Interviewer: The target is a diguanylate cyclase from Bacteroidota, possibly a single domain of it.

Target sequence: MKSEQYKEALGQIETLIEEETDLIAGLSNIAAILHNSFKFWWTGFYLVKSENERDVLVVGPFQGPVACNRIQNGKGICGTAWKTKGTIIVDNVHEVENHIACSEESKSEIVVPLISDNVVVGVLDVDSERFSCFNEVDQQYLEQISQLITKKLWS

Starting binder: GEPAYELTYRAVVRRVDDATNYTFTITRDDGSRYRGPRSRRGGAPDPREHLVLVLETLLDAPVEEAREEPTDDDDVRVIVLRARKRRRRQ

A model of the two together, with the target as the first chain:
Amino acid sequence: MKSEQYKEALGQIETLIEEETDLIAGLSNIAAILHNSFKFWWTGFYLVKSENERDVLVVGPFQGPVACNRIQNGKGICGTAWKTKGTIIVDNVHEVENHIACSEESKSEIVVPLISDNVVVGVLDVDSERFSCFNEVDQQYLEQISQLITKKLWS
Amino acid sequence: GEPAYELTYRAVVRRVDDATNYTFTITRDDGSRYRGPRSRRGGAPDPREHLVLVLETLLDAPVEEAREEPTDDDDVRVIVLRARKRRRRQ
């Protein structure tokens, strides 16, 4: 079911990035694979960038509606995953005080940090227009995908 | 300042394979819920410290109390947390 869909998507991603060395090309197609395989409302990446002696998440490749360009450390669900270095699953984004409402249609969200050598280099962010869309199955596979991403594209 | 109110959360922390690999679920007394990360970090703080950081960040407010309740399962910890919030606009 969902785990079978993830296994298929993971296989596609493994094939895609086996020979890919460009970060933007890799991330763009990974976002497309995930987005199209599951019909998520938004699927994409934010990348940690240094701006004026400060780190900030800047939107990278994504599929879906227009998003926020920048997210501060510890702000919103993406900023929380960055700050805490852990996956965050929110069943109802409207109950999160720290939520950044880049889109009013998002109802639930999973954010997985991309970690290379114990440093968060970005986040994988997936949003759904349904409540409670994400659970441990999503976490398991999206964490595997994030590890594959950092192993291949950040090494 | 703003009128404040207390929110009580109950976190169930489950060890997965060792002390650094765990999951947690945070629920509020009214049944609303967050699910915390299943994450591993080399040199990570204990699960309680990580849980407090996650909750404080999501609430944008300090956790003023975290106390552990006894359990019958060595792989499960239950932590009750209290946070103090000001009234949200809207």

Designer: Every structure and outcome here is a computed prediction, and none comes from an experiment.

Interviewer: The first mutant is S39K, in the binder's third strand, where serine only grazes target T87. How does it fare?

Designer: It is a far poorer predicted binder than the start, which remains the incumbent. No reliable pose emerges. Lysine may be too long here, though the faint original contact explains little.

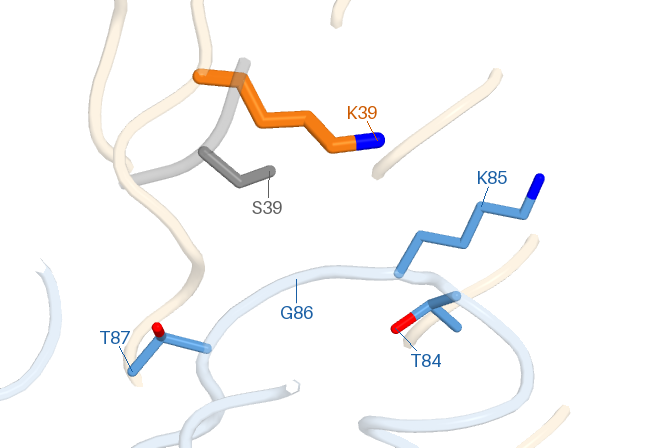
S39K near target T84 to T87, with the old side chain gray, the new one orange and target residues blue. Throughout, dashed lines are the polar contacts of just the one model drawn; a bond that most other predictions lack is treated as absent in the text.

Interviewer: What about R35N with R38H? Binder R35 pairs backbones with target I89, salt-bridges D91 and hydrogen-bonds to F134's backbone. Binder R38 brushes target T87, Q139 and E143.

Designer: The pair is predicted to be neutral, so the incumbent stays. Both new residues make only faint contact, but the pose shifts: binder G36 takes over pairing with target I89, and binder R28 salt-bridges target E95, which may compensate.

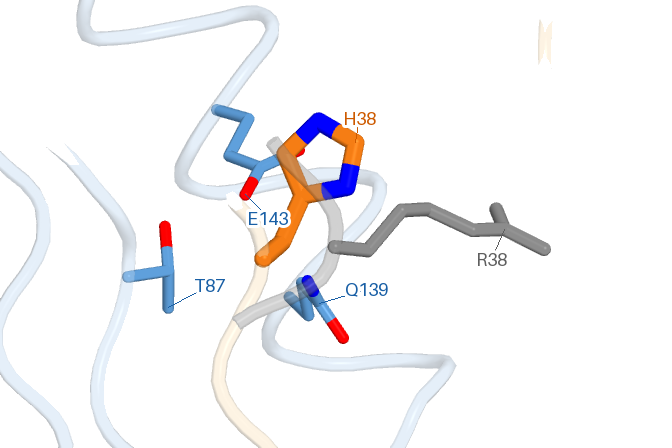
R38H with target T87, Q139 and E143.

Interviewer: And H50Y with L58N, in the binder's first helix? H50 hydrogen-bonds to target T84's backbone, while L58 rests against target T80 and V96 and pairs backbones with N98.

Designer: Together they are predicted to be severely damaging, with no trustworthy pose. Lost hydrophobic packing or an ill-fitting tyrosine could be responsible.

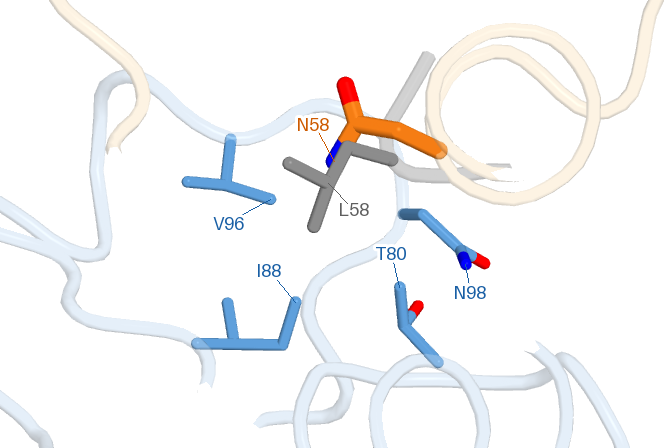
L58N with target T80, I88, V96 and N98.

Interviewer: What if those same binder residues S39 and L58 become S39T and L58I?

Designer: This mutant is predicted to be tolerated, without displacing the incumbent. The threonine hydrogen-bonds to target T87's backbone, and the isoleucine lies against target E97 and N98. Binder T57 loses its bond to target N98 but reaches K83, so gains and losses may cancel.

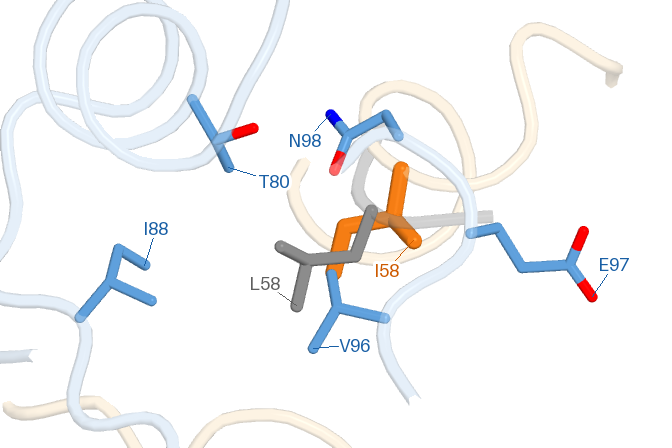
L58I with target T80, I88 and V96 to N98.

Interviewer: K85E is in the binder's fifth strand, where the lysine lies against target E97. What happens?

Designer: Predicted binding is much poorer, and the pose becomes uncertain. Glutamate probably repels the target's acidic E95 and E97.

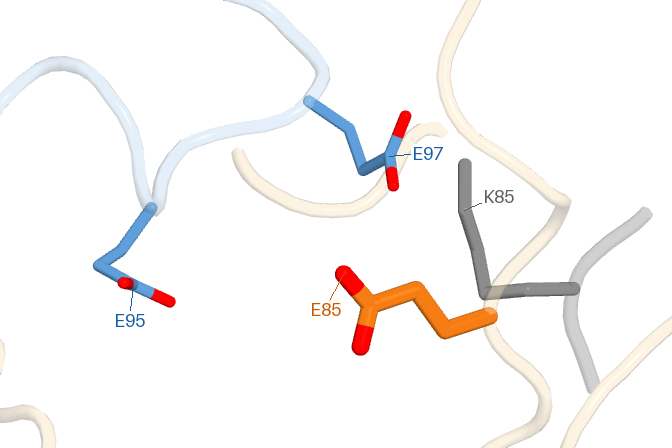
K85E with target E95 and E97.

Interviewer: How about L53T, replacing a helix leucine that leans on target T84?

Designer: That gives a poorer predicted binder. Threonine hardly reaches target T84, suggesting that leucine's longer nonpolar side chain is useful.

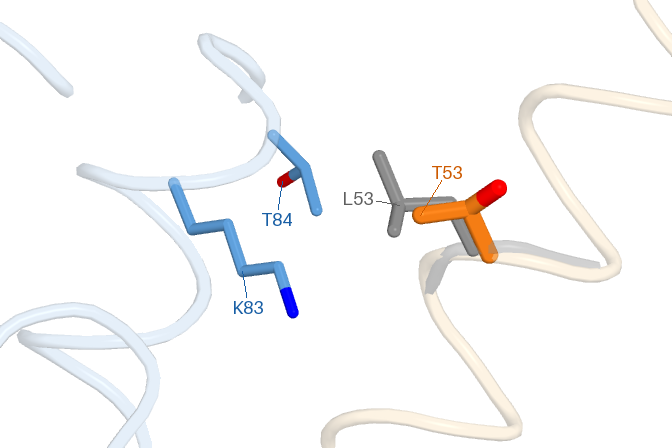
L53T with target K83 and T84.

Interviewer: P37H changes a third-strand proline that sits against target G86 and T87. What is the outcome?

Designer: It is predicted to be advantageous and becomes the incumbent. In a shifted pose, histidine pairs backbones with target T87 and hydrogen-bonds to Q139 and E143, while binder R35 gains a salt bridge to target E136. Proline has no backbone NH to donate, so replacing it plausibly improves strand pairing.

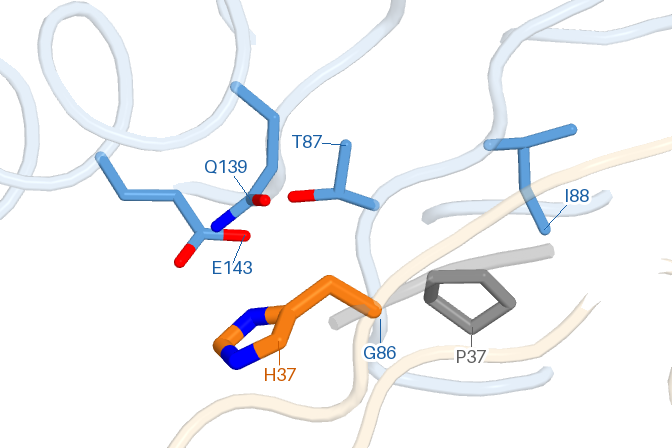
P37H with target G86 to I88, Q139 and E143.

Interviewer: Now F24M with L53Q? Binder F24, in the second strand, skims target T87 and I88, and binder L53 meets target T84.

Designer: The result is a far poorer predicted binder. Methionine makes no lasting contact, and although glutamine still reaches target T84, binder K85 loses a salt bridge it has formed with target E97. A polar residue at 53 may again be unfavorable, but either mutation could contribute.

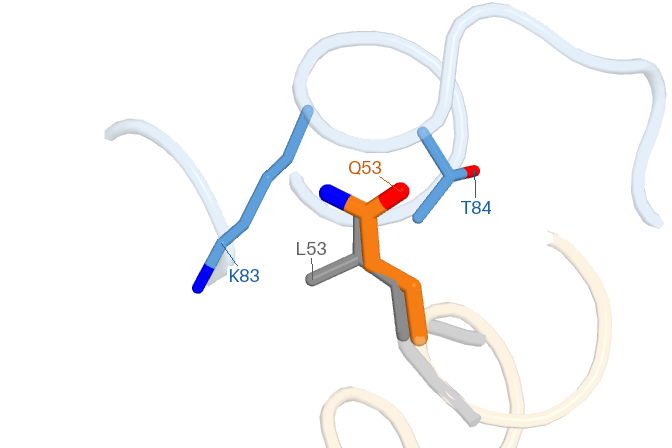
L53Q with target K83 and T84.

Interviewer: What does T57L do? This helix threonine touches target G74 and T80, with a backbone hydrogen bond to N98.

Designer: It makes a better predicted binder, the new incumbent. Leucine keeps those contacts and extends to target K83, probably burying more surface against the target's helix.

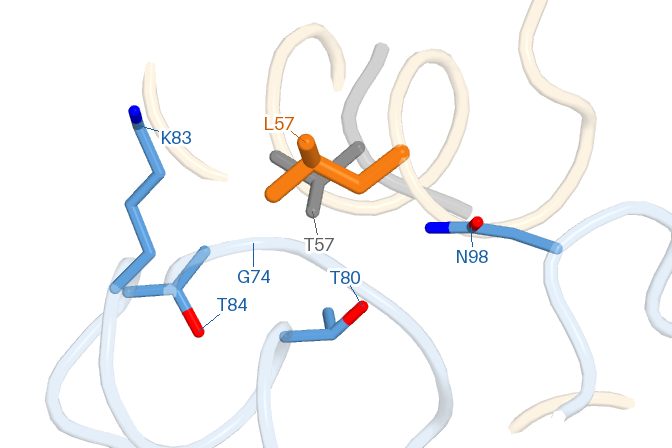
T57L with target G74, T80, K83, T84 and N98.

Interviewer: And D60G, in a binder loop only lightly touching target E97 and N98?

Designer: It is predicted to be tolerated, and the incumbent stands. Glycine still grazes target E97, though binder L58 loses its backbone pairing with target N98. The aspartate seems to contribute little.

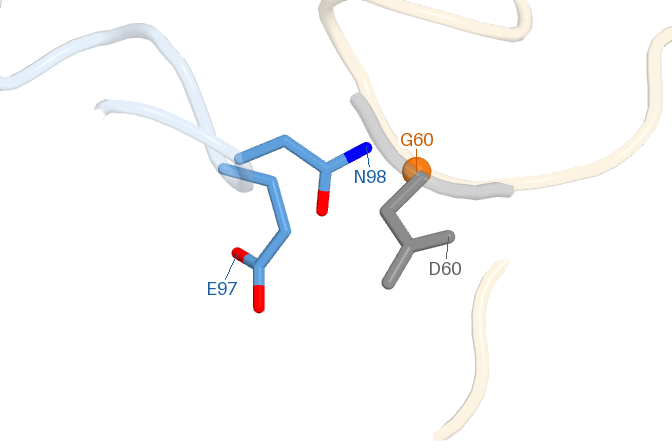
D60G with target E97 and N98.

Interviewer: Next door is L59V, whose helix leucine just brushes target E97. How does it compare?

Designer: Predicted binding is essentially unchanged, so leucine stays. Valine makes the same faint contact, as might be expected at the interface's edge.

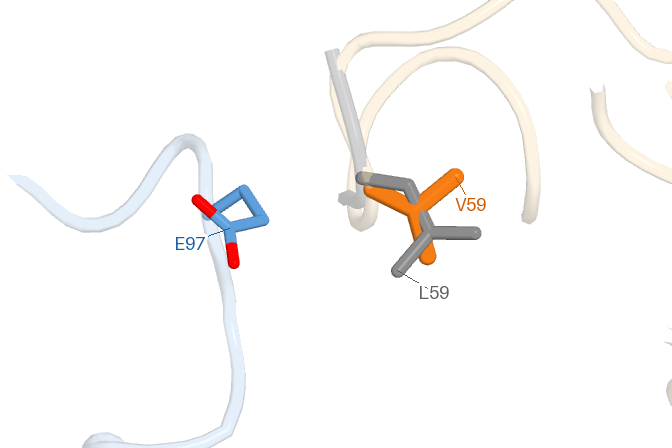
L59V with target E97.

Interviewer: What about S32A with H37S, both in the third strand? Binder S32 hydrogen-bonds to target E95, and binder H37 engages target T87, Q139 and E143.

Designer: This pair is predicted to be advantageous, and both carry forward. Alanine gives up the bond and merely brushes target D91. Serine keeps the pairing with target T87 and the bond to E143. The contacts don't explain the gain, and neither mutation can take sole credit.

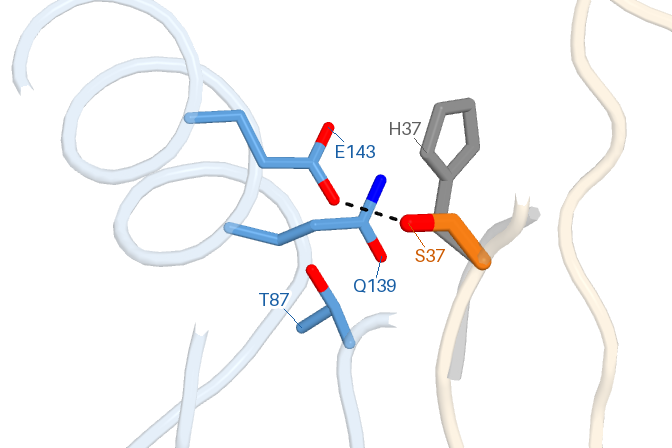
H37S with target T87, Q139 and E143.

Interviewer: Then R33Y with Y34E? Binder R33 salt-bridges target E95, while binder Y34 lies against that glutamate and hydrogen-bonds to its backbone.

Designer: The prediction is heavily damaging. Neither replacement holds a stable contact, and binder K85 lets go of target E97. Removing a positive charge and adding a negative one probably suits this acidic loop badly.

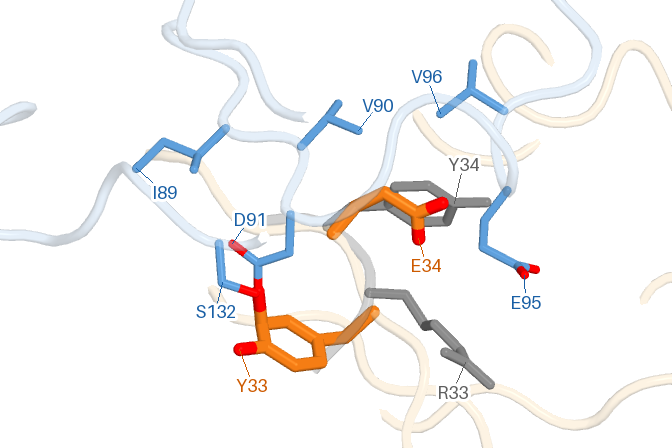
R33Y and Y34E with target I89 to D91, E95, V96 and S132.

Interviewer: How does S37H do with V54Y? Binder S37 bonds to target T87 and E143, and binder V54, in the helix, nestles against target T84 and I88.

Designer: It is a much poorer predicted binder. Histidine recovers its earlier contacts, while tyrosine keeps target I88 but loses T84. Since an earlier incumbent accommodates histidine, the bulky tyrosine is the likelier cause, though it isn't tested alone.

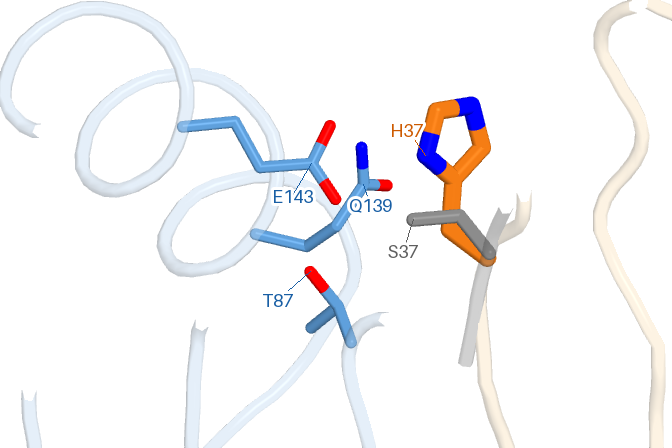
S37H with target T87, Q139 and E143.

Interviewer: And S37P alone, replacing that same serine?

Designer: Proline is predicted to be strongly damaging. It touches target G86, T87 and I88, but the bonds to T87 and E143 vanish. This supports the idea that position 37 needs a backbone NH.

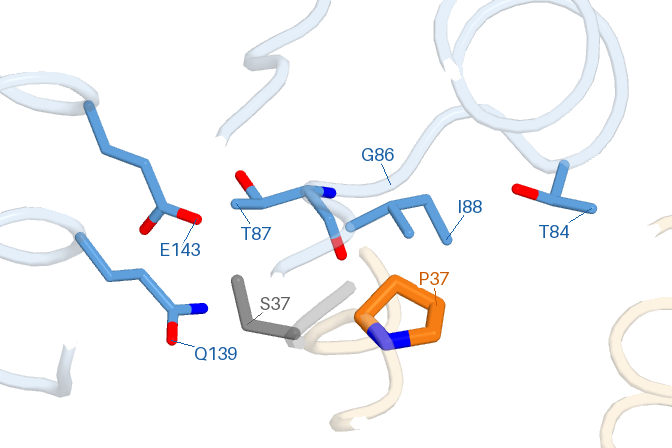
S37P with target T84, G86 to I88, Q139 and E143.

Interviewer: What about F24W with K85R? Binder F24 skims target T87 and I88, and binder K85 salt-bridges target E97.

Designer: They are predicted to be tolerated, with no clear gain, so the incumbent holds. Tryptophan settles against target I88, and arginine preserves the salt bridge, presumably because the charge is conserved.

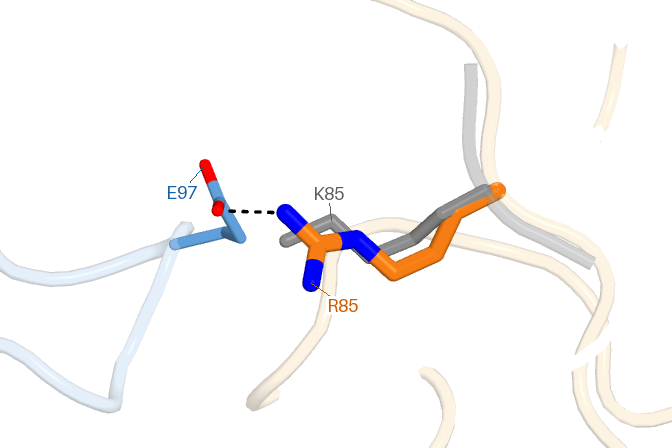
K85R with target E97.

Interviewer: Which design comes out best overall?

Designer: The one carrying S32A, P37S and T57L. It is a far better predicted binder than the start, with a confidently modelled interface.

Final binder: GEPAYELTYRAVVRRVDDATNYTFTITRDDGARYRGSRSRRGGAPDPREHLVLVLELLLDAPVEEAREEPTDDDDVRVIVLRARKRRRRQ

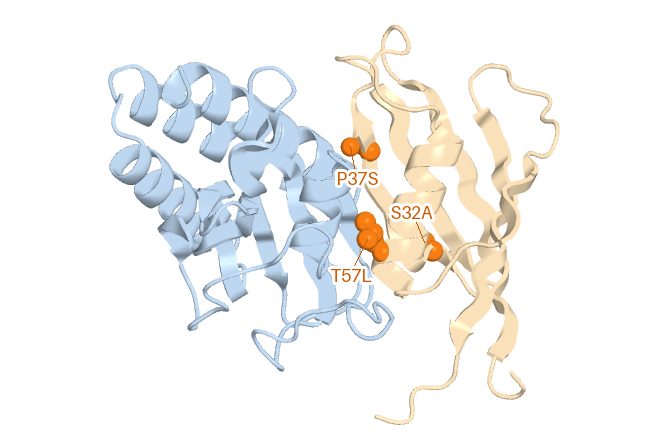
The final complex, with the target pale blue, the binder pale orange and side chains that differ from the start as orange spheres.

Interviewer: So what does this target want from a binder?

Designer: The predictions favor a strand that pairs with target T87 and I89, through binder positions 37 and 35. Position 37 does well with serine or histidine, which offer a backbone NH and reach target E143. Arginine at 35 salt-bridges target D91, though it appears replaceable.

They also favor a nonpolar helix face against target T80, K83, T84, I88 and V96: leucine at binder positions 53 and 57, valine at 54, and leucine or possibly isoleucine at 58. The target's acidic E95 and E97 suit binder R33, with Y34 alongside, and lysine or arginine at 85. Positions 59 and 60 look permissive.

The predictions argue against proline at 37, lysine at 39, acidic residues facing that acidic loop and polar residues at 53. Less certainly, they disfavor a bulky ring at 54 and a polar side chain at 58.